The starting design was a 65-residue minibinder that lay with its first and third helices against the beta subunit of an aromatic-ring-hydroxylating dioxygenase from Hyalangium sp. Every structure here is a computer model, and every binding outcome is a prediction drawn from those models.

The target sequence: MYDDALEVRHLAESLLYRYATCLDDGPLEHWPRCFTEGGHYRLIPRENLEQNVPVALMNCTSRQQLEECVTTLQRAHATVPYACRHLYTNIQIEQPRGGRTLVRANYAIYHTVEEGEVDLLSMGRLEARVLLDPQPLFERMDVIYEVCRLSGLKVYPL

The starting binder: DSSDDLEEFIKFIIKQVARQMGASKSQAEKAYDHFRKKFKKNDDFDFDDLVKFTRELQKFFEENR

Folding the sequences together gives this model.
């Protein structure tokens, strides 16, 4: 148990960084592959958490629904800057139970607007559950944003 | 075309909220008909507007079961 803590942290962080790389560098089609077949992704405004039904801007309840969301978003709102960069801090990883671990972190996403200028696109926190075996995959990822400055008609996974 | 993009975006948001609220396909279509007039082709639509829209949709589905 204790001797595996560094390995669990490595696996969970590697998955999180792979997730972010898919979103930052693409291709977006690889993003659903970070999830189990029944994986659940929600993009939730923090203000909505206090509702009886905390309505999410994106709510995908399977890898297949994640793939459908990607297709829909690319068709409808295909312009997301590849110059985005996810930064994670305060990554907290619980001891695994039943081959799973809970992950919490703060995130900030920056993007370049023009050459030499960097703007904060979004910040908030995430809460995830990771299935560690046979390879680390998200069973659940809740991205709870505090601010998001995507303008226009864009909802892109964070 | 930005008009088609707006329409698809509104439909996407309505679909996401309807599914979360357990609303029927018919209720989602009514929501689209109700809200489509509120959006202009060139509106500056930010995330605060999106959050407000999701809350208006939730109210709509609660009131129009």

On the binder's first helix, Phe9 and Phe12 covered a patch around the target's Leu73 and Val155, while Gln16 and Gln20 hydrogen-bonded to target backbone. From the third helix, Phe47 reached the target's Leu57, Tyr145 and Cys148. Each candidate was made from the best design so far, the baseline, and compared with it.

The first candidate, F12W, Q16L and Q20V, was predicted to bind worse. No reliable pose emerged. It had enlarged the ring against the target's Thr72 and Leu73 and removed the amides bonding to Asn59 and Ala56, any of which might have unseated it.

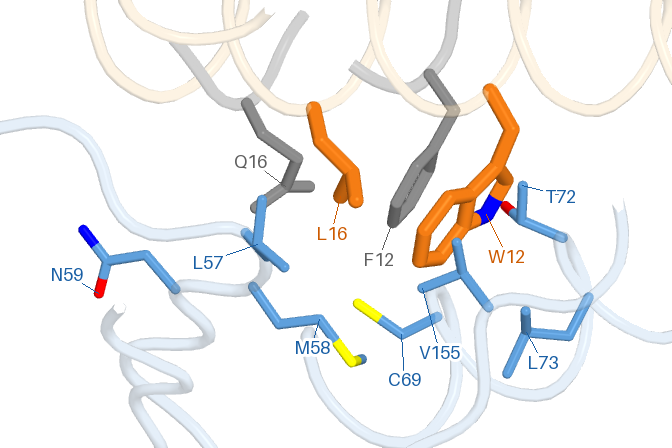
F12W and Q16L near the target's Asn59, Thr72 and Leu73, with old side chains gray, new ones orange and target residues blue. In every panel, a dashed line is a polar contact in that particular model; the description keeps to bonds found in a majority of the models.

So here was the deal with E8F, F45V and G51 replacing valine (V51G): predicted binding was far better, and this became the baseline. On the first helix, Phe8 covered the target's Thr72 and Ala76, where glutamate had only grazed Ala76. In the loop, Val45 kept contact with the target's Leu153 but lost the backbone bond to Gly152. Gly51 eased off the target's Pro45, and the binder's Ile13 now met Leu57 and Val155. Added hydrophobic cover and less crowding may both have helped.

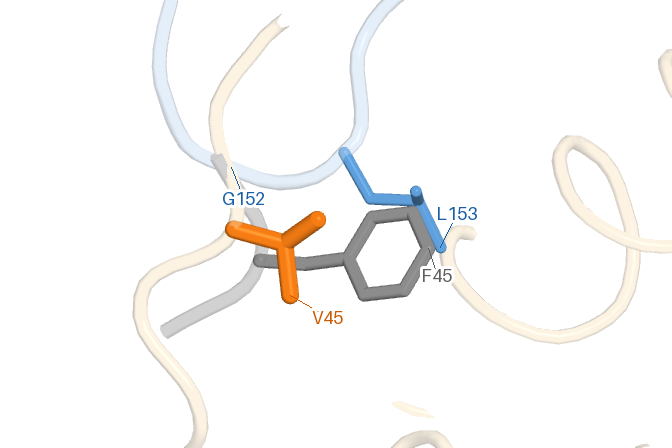
F45V beside the target's Gly152 and Leu153.

Next came Q58Y, a predicted improvement that was carried forward. On the third helix, glutamine had touched the target's Val55 and bonded to the backbone of Val53. Tyrosine gave up that bond and lay across Val53, Pro54 and Val55, a nonpolar loop that plausibly suited a broad ring.

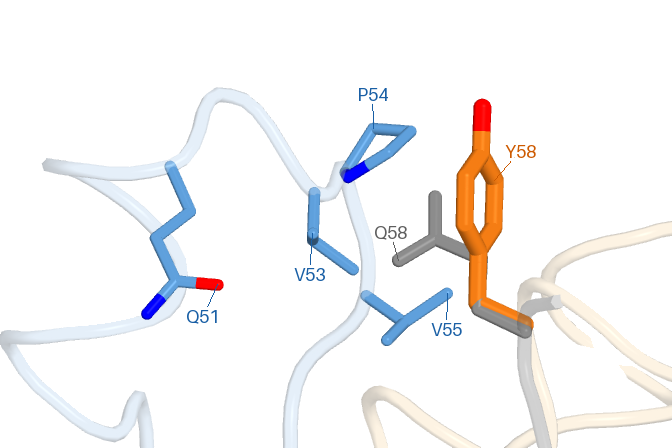
Q58Y at the target's Val53, Pro54 and Val55.

The F12V, Q20I and V45W candidate was expected to bind far worse. Val12 lost the ring's contacts with the target's Met58, Thr72 and Val155, and Ile20 reached only Pro54, without the bond to Ala56. Trp45 traded packing on Leu153 for a backbone bond to Gly152, and the binder shifted.

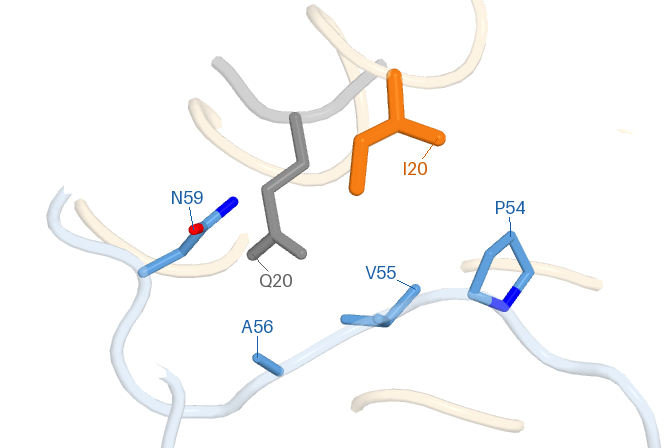
Q20I near the target's Pro54, Val55, Ala56 and Asn59.

With Q16F, D48L and Y58E, the prediction was far weaker binding. Phe16 replaced a hydrogen bond with packing on the target's Met58, Asn59 and Cys60. Leu48 lost aspartate's light touch on Val147 and Cys148, and Glu58 no longer covered Pro54. The pose moved, and no single change could be blamed.

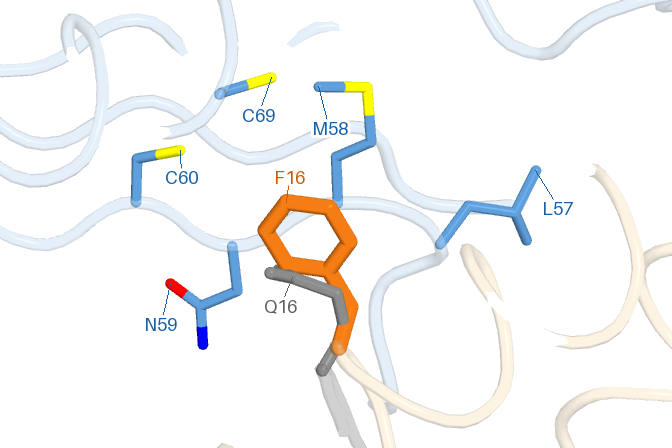
Q16F beside the target's Met58, Asn59 and Cys60.

Q20W alone was a predicted step back. Tryptophan reached the target's Arg42 and Pro54 while keeping Val55 and Asn59, but it lost the hydrogen bond to Ala56. Extra surface apparently could not replace an amide matched to exposed backbone.

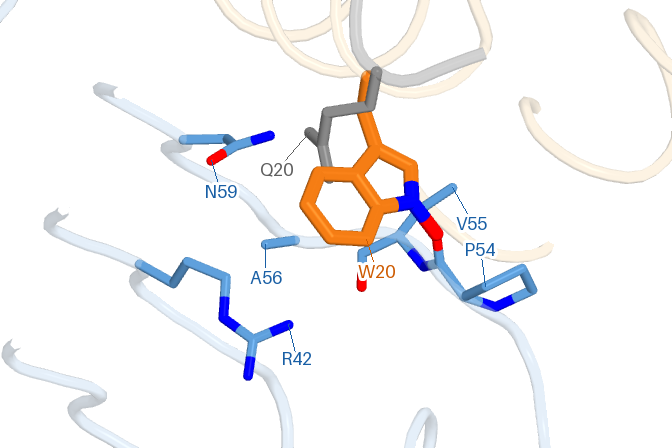
Q20W among the target's Arg42, Pro54, Val55, Ala56 and Asn59.

The I13V and F47L candidate was predicted to bind better, and became the baseline. Val13 kept the target's Leu57 and released Val155. Leu47 picked up Val155, retained the ring's hydrophobic partners, and bonded through its backbone to Tyr145. The binder's Asp48 also engaged Val147 and the backbone of Cys148, so the smaller pair may have allowed closer seating.

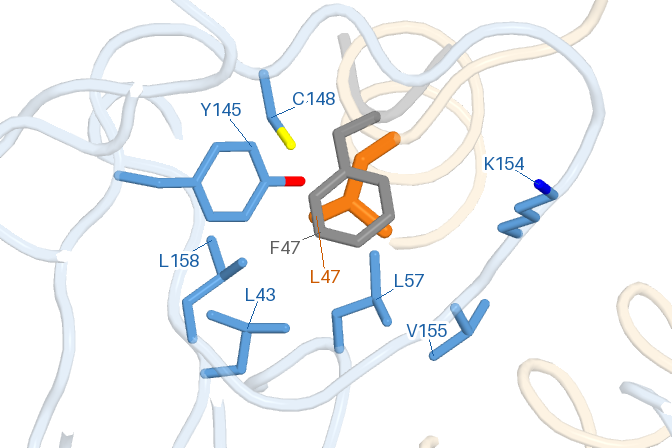
F47L among the target's Leu57, Tyr145, Cys148 and Val155.

As for R19N, modelled binding was about the same, and the baseline stayed. Arginine on the first helix had rested on the target's Gln65, while asparagine made no lasting contact. That contact seemed dispensable.

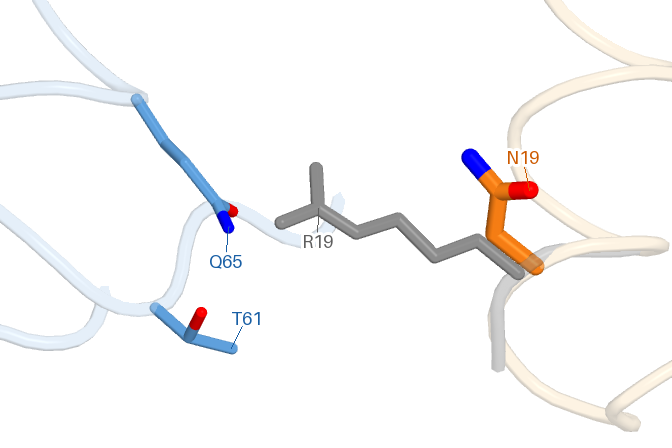
R19N near the target's Thr61 and Gln65.

R19A with L47F likewise brought no predicted gain or loss. Ala19 let go of the target's Gln65. Phe47 kept the backbone bond to Tyr145 and reached further, to Leu43, Leu150 and Leu158, suggesting that this pocket accepted either hydrophobic side chain.

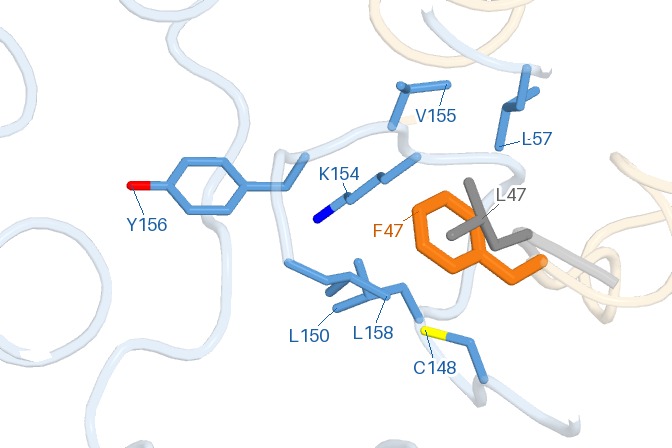
L47F among the target's Leu57, Leu150, Val155 and Leu158.

The F9L, R19A and L50M candidate was expected to bind about equally. Leu9 kept only the target's Val155, dropping Ala76, Leu153 and Lys154, and Ala19 again left Gln65. On the third helix, Met50 settled on Leu57, which leucine had only brushed, perhaps offsetting the losses.

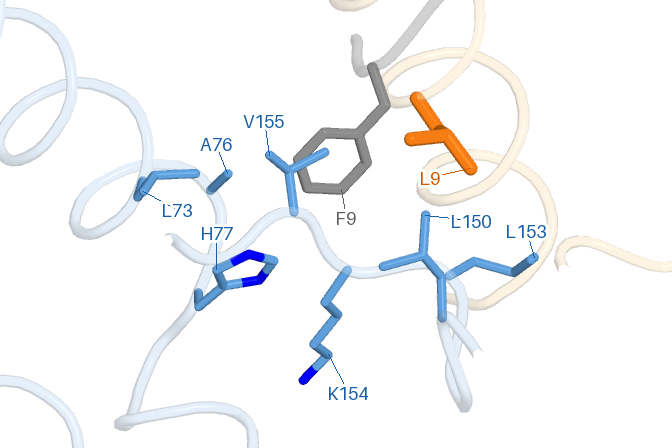
F9L near the target's Ala76, Leu153, Lys154 and Val155.

Here was the story with D48F and G51Y: predicted binding was far worse. Phe48 abandoned the target's Val147 and Cys148, hydrogen bond included, for Leu153. Tyr51, for all its bulk, only skimmed Pro45 and Tyr145, as glycine had. The binder shifted, pulling Leu47 off the target's Leu57.

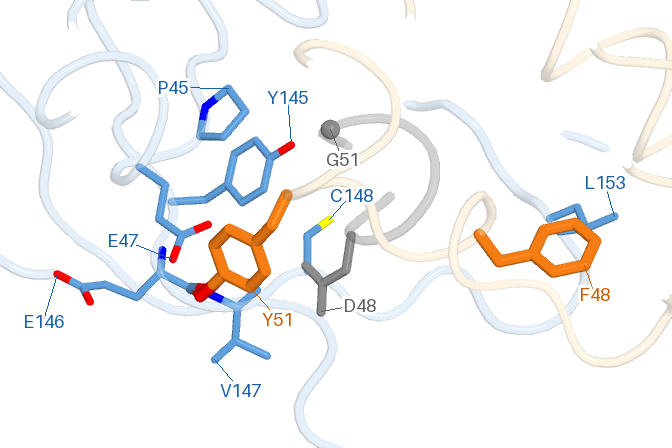
G51Y and D48F near the target's Pro45, Tyr145, Cys148 and Leu153.

V13F, M21L and D46E together were a predicted regression. Phe13 added the target's Val155 to Leu57, Leu21 stayed on Val55, and Glu46 lost a faint contact around Arg149. The binder's Leu47 lost Leu57 and its bond to Tyr145, possibly displaced by the new ring.

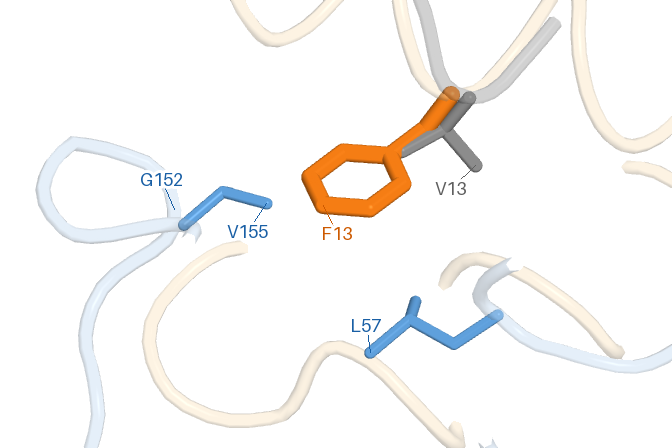
V13F beside the target's Leu57 and Val155.

The F9Y, F12M and G51N candidate was predicted to bind far worse. Tyr9 bonded to the target's His77 but left Ala76, Lys154 and Val155, and Met12 kept only a trace of contact with Thr72. Asn51 bonded to Tyr145, while the binder's Leu47 lost its own bond there. New polar contacts seemed a poor exchange for hydrophobic packing.

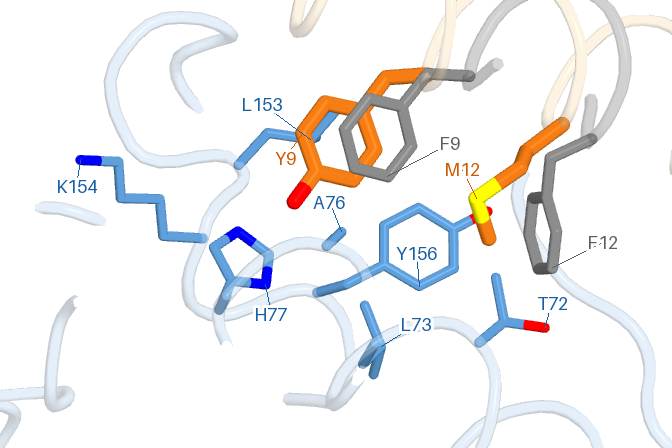
F9Y and F12M near the target's Thr72, Leu73 and His77.

For V13L, R19K and V45F, the models pointed to weaker binding. Leu13 still touched the target's Leu57, and Lys19 bonded to Gln65. But Phe45 lost valine's packing and backbone bond with Leu153, and the binder's Leu47 came away from Leu57 and Tyr145.

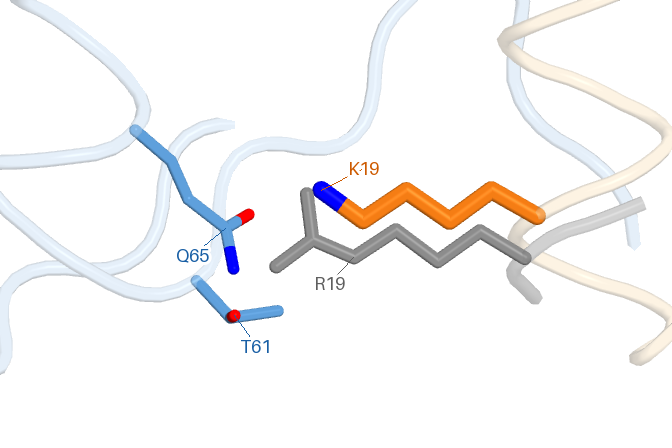
R19K near the target's Thr61 and Gln65.

D46T with L50W was a predicted advance, and became the baseline. Thr46 rested on the target's Arg149, which aspartate had hardly reached. Where leucine had made glancing contact, Trp50 packed against Leu57, Leu153 and Val155 and bonded to the backbone of Lys154. An indole offers both nonpolar surface and a hydrogen-bond donor, which may have suited this spot, though the changes were never separated.

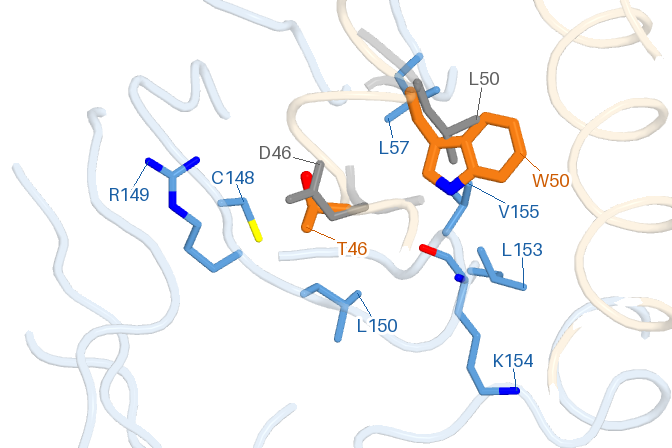
L50W and D46T among the target's Leu57, Arg149, Leu153, Lys154 and Val155.

The K59R candidate was expected to bind about equally, and was not kept. Lysine on the third helix had no regular partner, and arginine only grazed the target's Gln51, probably too peripheral to matter.

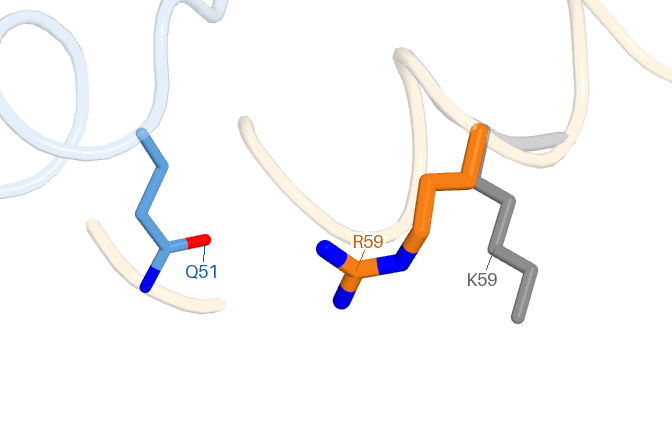
K59R near the target's Gln51.

With L6Y and F8Q, predicted binding was worse. Tyr6 sat on the target's Leu153 just as leucine had, while Gln8 kept Ala76 but lost Thr72. Losing the ring's cover was a plausible cause, though not an isolated one.

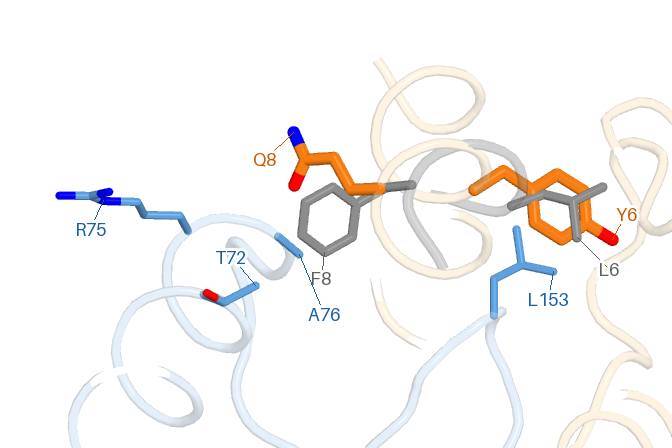
F8Q and L6Y near the target's Thr72, Ala76 and Leu153.

V17K with D48L was a large predicted setback. The models gave no dependable pose. Lys17 put a charge where valine had met the target's nonpolar Val55. Leu48 removed a carboxylate that had bonded to the backbone of Cys148 and formed a salt bridge with Arg149. Either could have been costly.

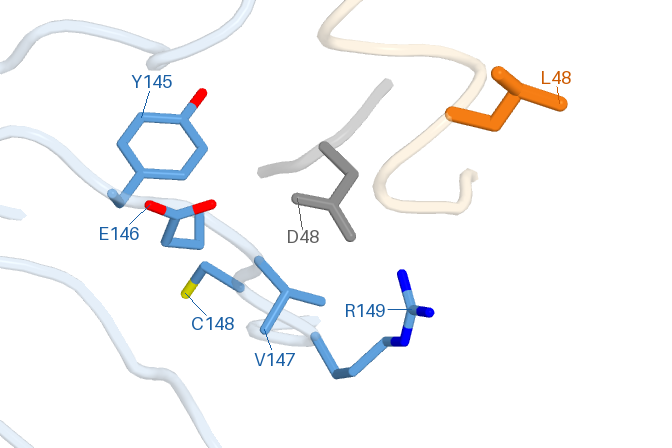
D48L, laid onto the earlier design's pose, near the target's Val147, Cys148 and Arg149.

The best design therefore carried E8F, I13V, F45V, D46T, F47L, L50W, V51G and Q58Y. It had a confidently modelled interface and was predicted to bind far better than the start.

Its sequence: DSSDDLEFFIKFVIKQVARQMGASKSQAEKAYDHFRKKFKKNDDVTLDDWGKFTRELYKFFEENR

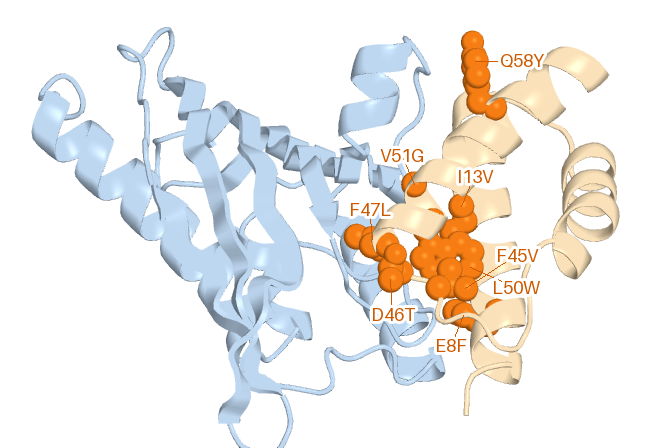
The final complex, with the target pale blue, the binder pale orange and side chains that differ from the start as orange spheres.

So what did this target want? The predictions favored hydrophobic cover over its Leu57, Leu153 and Val155, with leucine or phenylalanine at binder position 47, tryptophan at 50, and compact valines at 13 and 45. They favored phenylalanines at 8, 9 and 12 along the target's helix around Thr72 and Ala76, although leucine at 9 was tolerated in one combination. On the target's loop from Val53 to Val55, they favored the binder's Tyr58, with Val17 alongside.

The favored polar side chains had specific partners: the binder's Gln16 and Gln20 for target backbone, and Asp48 for Cys148 and Arg149. Positions 19 and 59 seemed to matter little. The predictions argued against hydrophobic replacements for those polar anchors, shrinking Phe12, and adding bulk at 13, 45 or 51. Most of these lessons came from grouped changes, and the clearest single ones were to put tyrosine at 58 and keep glutamine at 20.